A phenylalanine on a β-strand, flanked by helices and loops, marks the site this nanobody addresses on the putative pre-16S rRNA nuclease from Holospora. All structures and effects on binding described here are computed, and none has been tested in an assay.

Target sequence: MRQSISLENHIASGLSGCCLGIDLGKKFTGISISNPENTLAVPLKTLPTSSYDRLGKKVVEILRDYSVSWIVLGLPLNLDGSWSKGCDLVSKFSEFLAPYPVCFWDERLSTVSARRLLCPGSKNVNAQAAAVILQHALDRLNYLKNMTRNQDV

Starting nanobody: QVQLQESGGGTVQPGGSLKLSCSAAPEFTLSRYLVGWFRQAPGQEREFVAGIYWNGGSTYYADSVKGRFTISRDNAMNAVYLQMNSVKAEDTAVYYCAAGIPIIGYDPWTNLRYWGQGTQVTVSS

Numbering runs sequentially along each chain, not by an antibody scheme, and all mutations are in the binder. That phenylalanine is target F104, and binder residues 101 to 104 of CDR3 lie against it. CDR2 faces the target helix bearing L7, H10 and I11, while CDR1 reaches target E95. The starting nanobody is the first working design.

The first design combines W54I in CDR2 with I101F and W109G in CDR3, and predicted affinity falls. Binder W54 had covered target I11, L15, P101 and C103, whereas isoleucine meets only F104 in a shifted pose. Binder F101 keeps its predecessor's contacts and adds target S91, but G109 loses target L7. Shrinking the tryptophans may cost nonpolar contact, though no mutation is isolated.

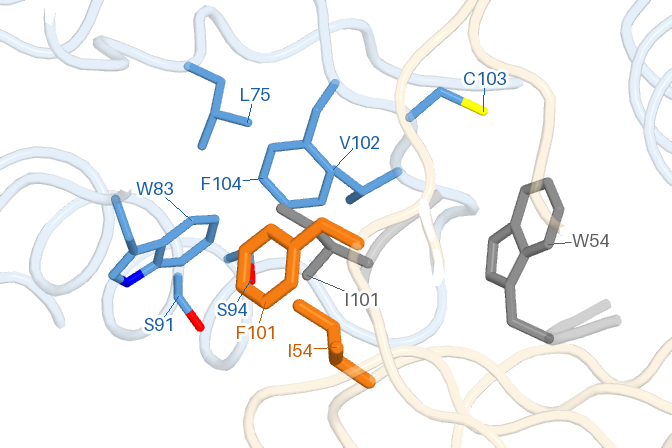
I101F and W54I near target L75, W83, C103 and F104, with old side chains in gray, new ones in orange and target residues in blue. Here and below, any dashes link polar atoms that lie close in one sampled model; some don't hold up in repeat predictions, and the text doesn't count them.

With P102M, I104R and R113H, all in CDR3, the predicted effect is strongly negative. The complex cannot be modelled reliably. Originally, binder P102 and I104 hydrogen-bond backbone to backbone with target F104, and binder R113 forms a salt bridge with target D88. Arginine seems ill suited to position 104, between greasy side chains and the positive target R140, but any of the mutations could contribute.

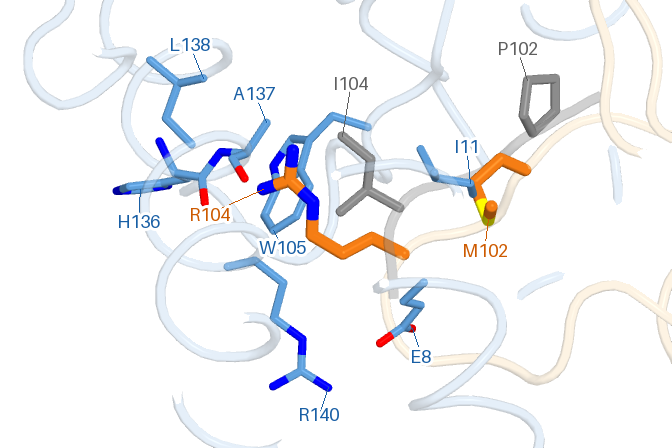
I104R and P102M, overlaid on the working design's pose, near target I11, W105 and R140.

W109E alone lowers predicted affinity. The tryptophan rests on target L7, and with glutamate the binder's placement is uncertain. A carboxylate is probably a poor substitute for a broad ring against leucine.

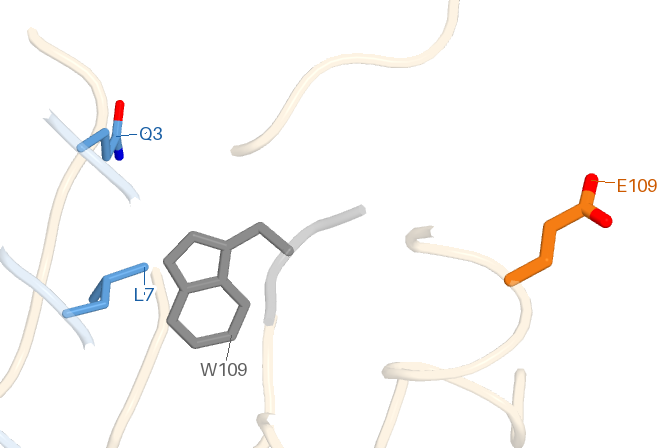
W109E, overlaid on the working design's pose, beside target Q3 and L7.

For I101M, the predicted effect is neutral. Methionine stays on target F104 but trades target L75 and W83 for S94 and V102, suggesting some room for a flexible nonpolar chain. The working design keeps isoleucine.

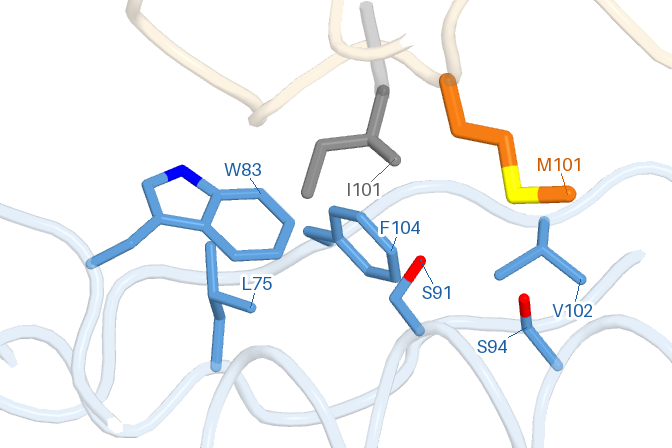
I101M among target L75, W83, S94, V102 and F104.

S58R, in CDR2, raises predicted affinity. Serine only grazes target H10, while the longer arginine reaches a hydrogen bond with target S13, in the loop after the helix. S58R enters the working design.

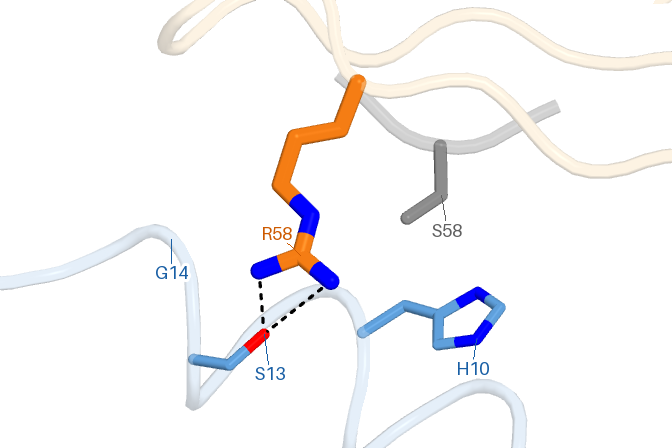
S58R beside target H10, S13 and G14.

Predicted affinity falls with D107K in CDR3. In the working design, the aspartate merely brushes target S4 and L7. Lysine lies against target E8 without forming a salt bridge, and binder P108 loses target I11, so the charge reversal may disturb the loop's packing.

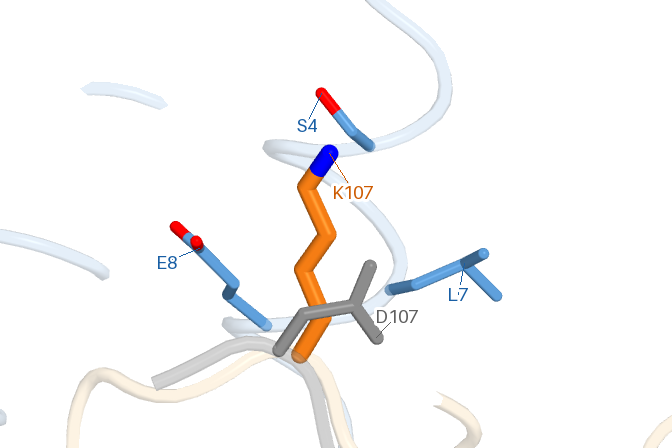
D107K near target S4, L7 and E8.

R58T leaves predicted affinity essentially unchanged. Threonine gives up the hydrogen bond to target S13 and makes no lasting contact, so that bond alone does not readily explain arginine's advantage over serine. The working design retains R58.

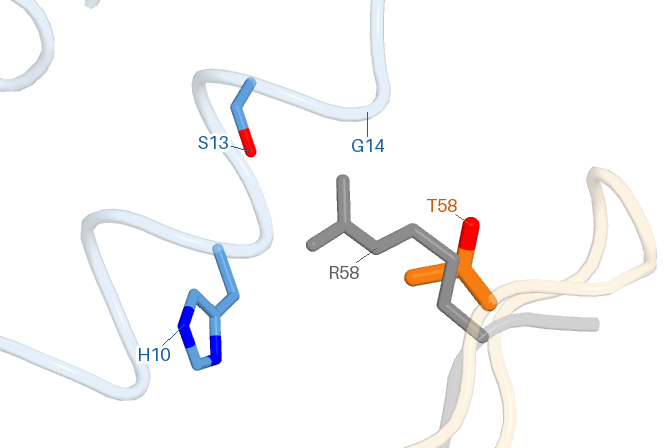
R58T beside target H10, S13 and G14.

The next design joins L34N and V35T in CDR1 to Y106R in CDR3, and the predicted effect is positive. Positions 34 and 35 have no stable target contact before or after. Tyrosine had hydrogen-bonded to target D106 and R108; arginine forms a salt bridge with D106, albeit near the like charge of R108. Binder W54 and N55 gain hydrogen bonds to the backbone of target I11 and S13, respectively, while binder R58 loses S13. The salt bridge is a plausible contributor but is not tested alone. All three mutations join the working design.

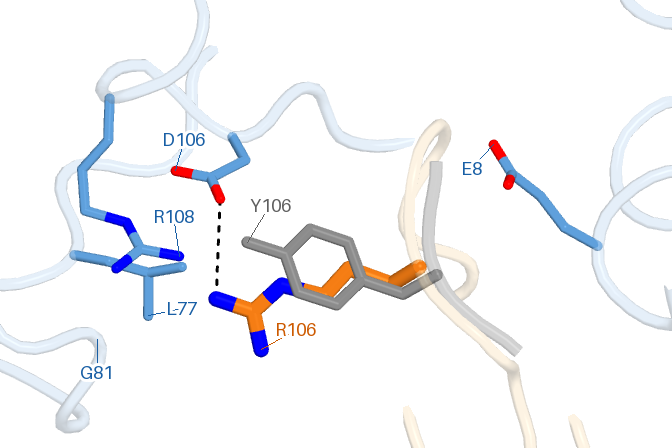
Y106R near target E8, D106 and R108.

Combining P102L, I103W and the reversion R106Y in CDR3 makes predicted affinity fall sharply. No dependable pose emerges. Binder P102 and I103 had fitted against target C103, F104 and L75, where larger side chains may crowd the strand pairing. The reversion also removes the charge that paired with target D106.

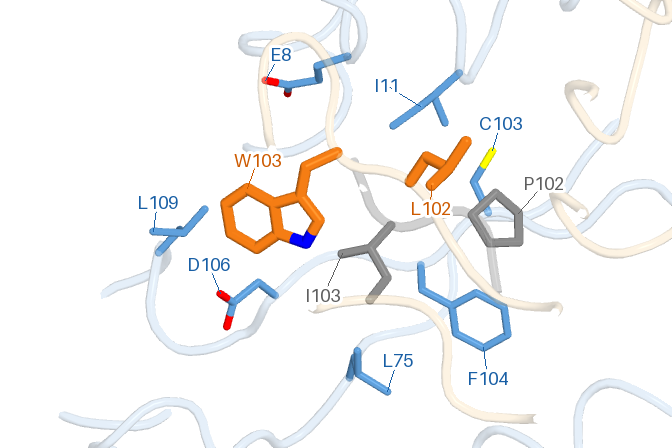
I103W and P102L, overlaid on the working design's pose, near target L75, C103 and F104.

N55D and R58I in CDR2, together with P108D in CDR3, have a large negative predicted effect. Binder D55 bonds to target H10 instead of the S13 backbone, and I58 touches H10 without the hydrogen bond arginine now makes there. Proline had packed on target L7 and I11, whereas aspartate scarcely reaches L7. Binder Y53 and Y60 also lose contacts with this helix, whose nonpolar face may tolerate added charge poorly.

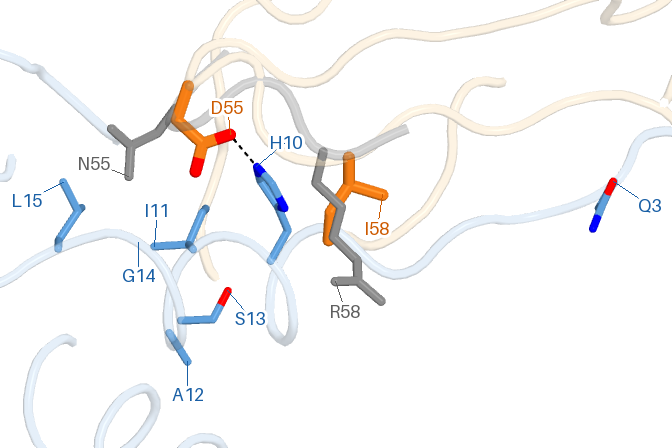
N55D and R58I near target H10, I11, S13 and L15.

Predicted affinity drops steeply for Y53D in CDR2 with I103L and P108F in CDR3. Tyrosine had bonded to the backbone of target L7 and covered H10 and I11; aspartate holds none of these. Binder F108 only skims target I5, and the pose moves. Since binder L103 still meets target L75 and F104, the loss more likely arises at the helix.

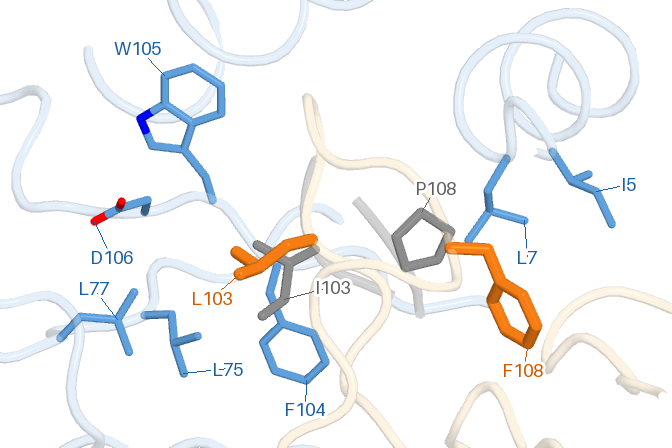
I103L and P108F near target I5, L7, L75 and F104.

For W54R, I101F and P102V together, the predicted effect is negative. Arginine bonds to the backbone of target V102 but gives up tryptophan's broad packing and its bond to target I11. Binder F101 exchanges target L75 for S91, and valine at binder position 102 keeps the backbone pairing with target F104 but not the packing. Reduced nonpolar contact may be the shared cost.

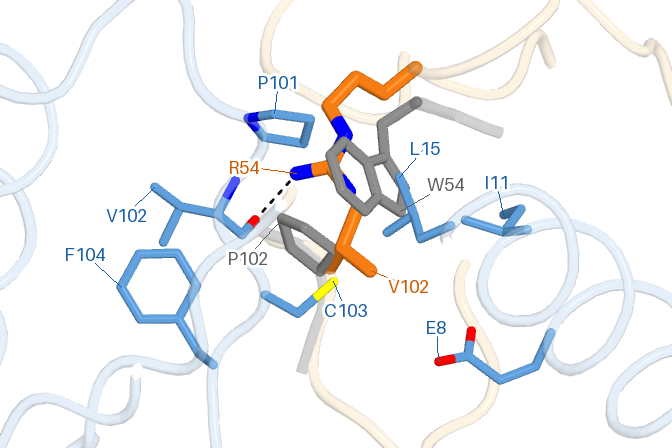
W54R and P102V near target I11, L15, C103 and F104.

R32N, in CDR1, lowers predicted affinity. Arginine lies along target E95, which the shorter, neutral asparagine hardly reaches. Although binder Y33 gains a hydrogen bond to E95, binder W54 loses its bond to target I11 and N55 leaves target L15. Arginine's length and charge may help seat the binder.

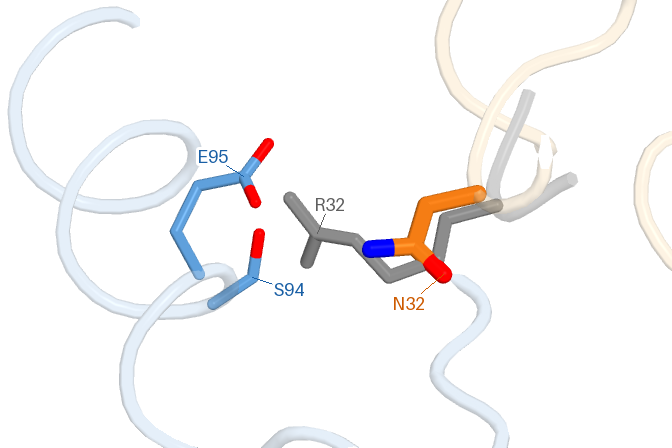
R32N beside target S94 and E95.

When R32N is combined with Y53L and W54R, predicted affinity also falls. Binder N32 is out of steady contact, L53 retains only target H10, and R54 again swaps packing for a bond to the backbone of target V102. The pose changes, taking binder I101 off target L75 and W83. Losing the CDR2 rings may matter, but R32N is already unfavorable alone.

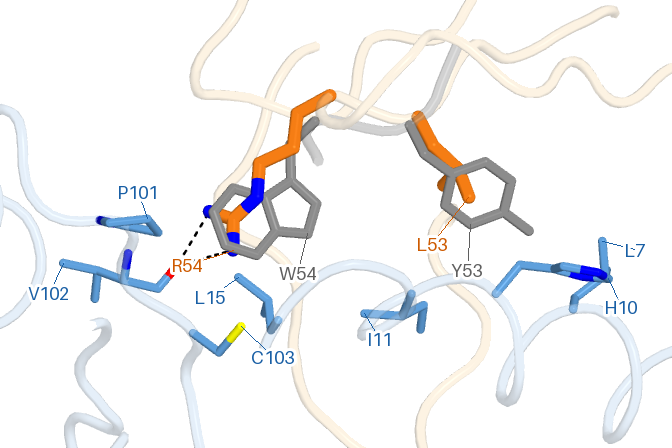
W54R and Y53L near target L7, H10, I11 and V102.

The predicted effect of I104P is strongly negative. Isoleucine packs against target C103, W105, R140 and L141 while pairing with the F104 backbone; with proline, no pose is trustworthy. Proline lacks an amide hydrogen and restricts the backbone, so it probably disrupts both pairing and packing.

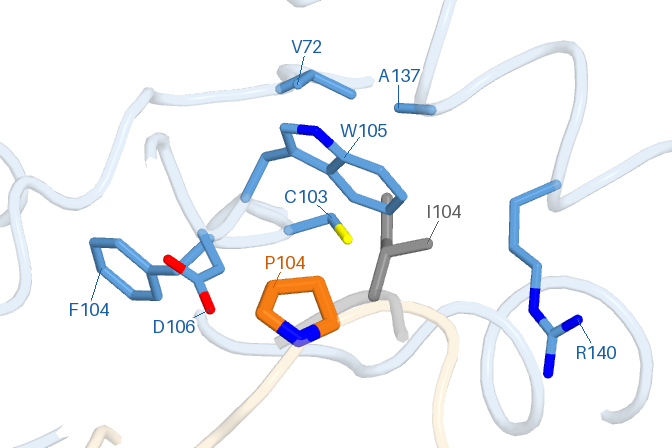
I104P, overlaid on the working design's pose, near target C103, F104, W105 and R140.

With N55V, I104W and D107H, predicted affinity falls a long way. The binder's position is unresolved. Valine lacks the amide with which binder N55 bonds to target S13, and histidine replaces an aspartate that only grazes target L7. Tryptophan may overfill the space at position 104, consistent with a need for a close fit there, though its effect is not isolated.

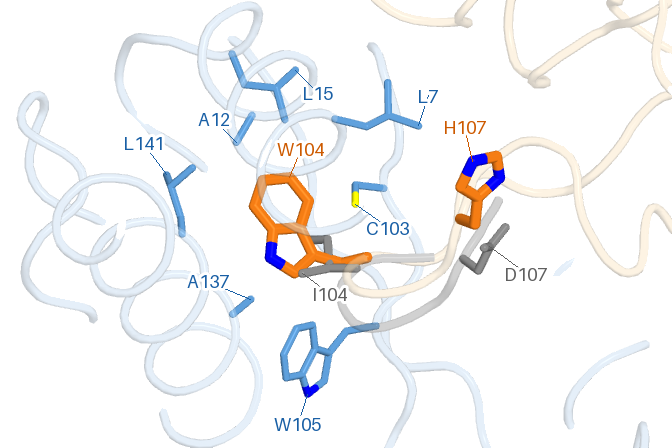
I104W and D107H, overlaid on the working design's pose, near target L7, C103, W105 and L141.

The best design overall carries L34N, V35T, S58R and Y106R. Its predicted affinity is far above that of the start, and its modelled interface is of moderate confidence.

Final nanobody: QVQLQESGGGTVQPGGSLKLSCSAAPEFTLSRYNTGWFRQAPGQEREFVAGIYWNGGRTYYADSVKGRFTISRDNAMNAVYLQMNSVKAEDTAVYYCAAGIPIIGRDPWTNLRYWGQGTQVTVSS

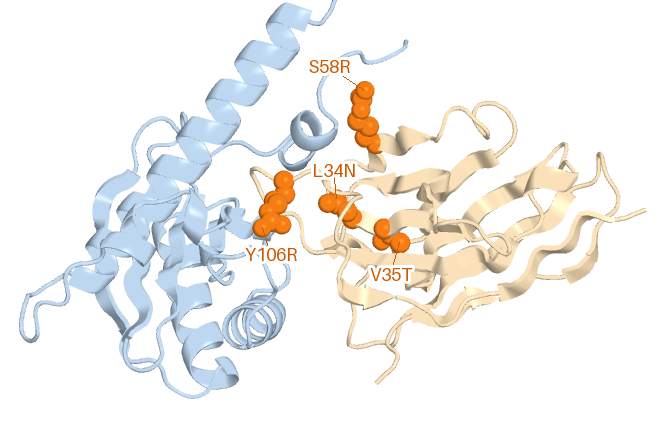
The final complex, with the target in pale blue, the binder in pale orange and side chains that differ from the start as orange spheres.

The predictions favor a compact, nonpolar CDR3 stretch paired with the backbone of target F104: isoleucine or methionine at binder position 101, followed by P102, I103 and I104. They also favor binder aromatics Y53, W54 and W109, along with P108, over the patch formed by target L7, I11 and L15. Around this core, the preferred design places binder R32 by target E95, R106 by target D106, R113 by target D88 and N55 by target S13, while position 58 accepts arginine or threonine. Several of these preferences rest on combined mutations. The predictions argue against proline at binder position 104, lysine at 107 and glutamate at 109 and, less directly, against bulky residues at 102 to 104, acids facing the nonpolar helix surface and removal of the CDR2 rings.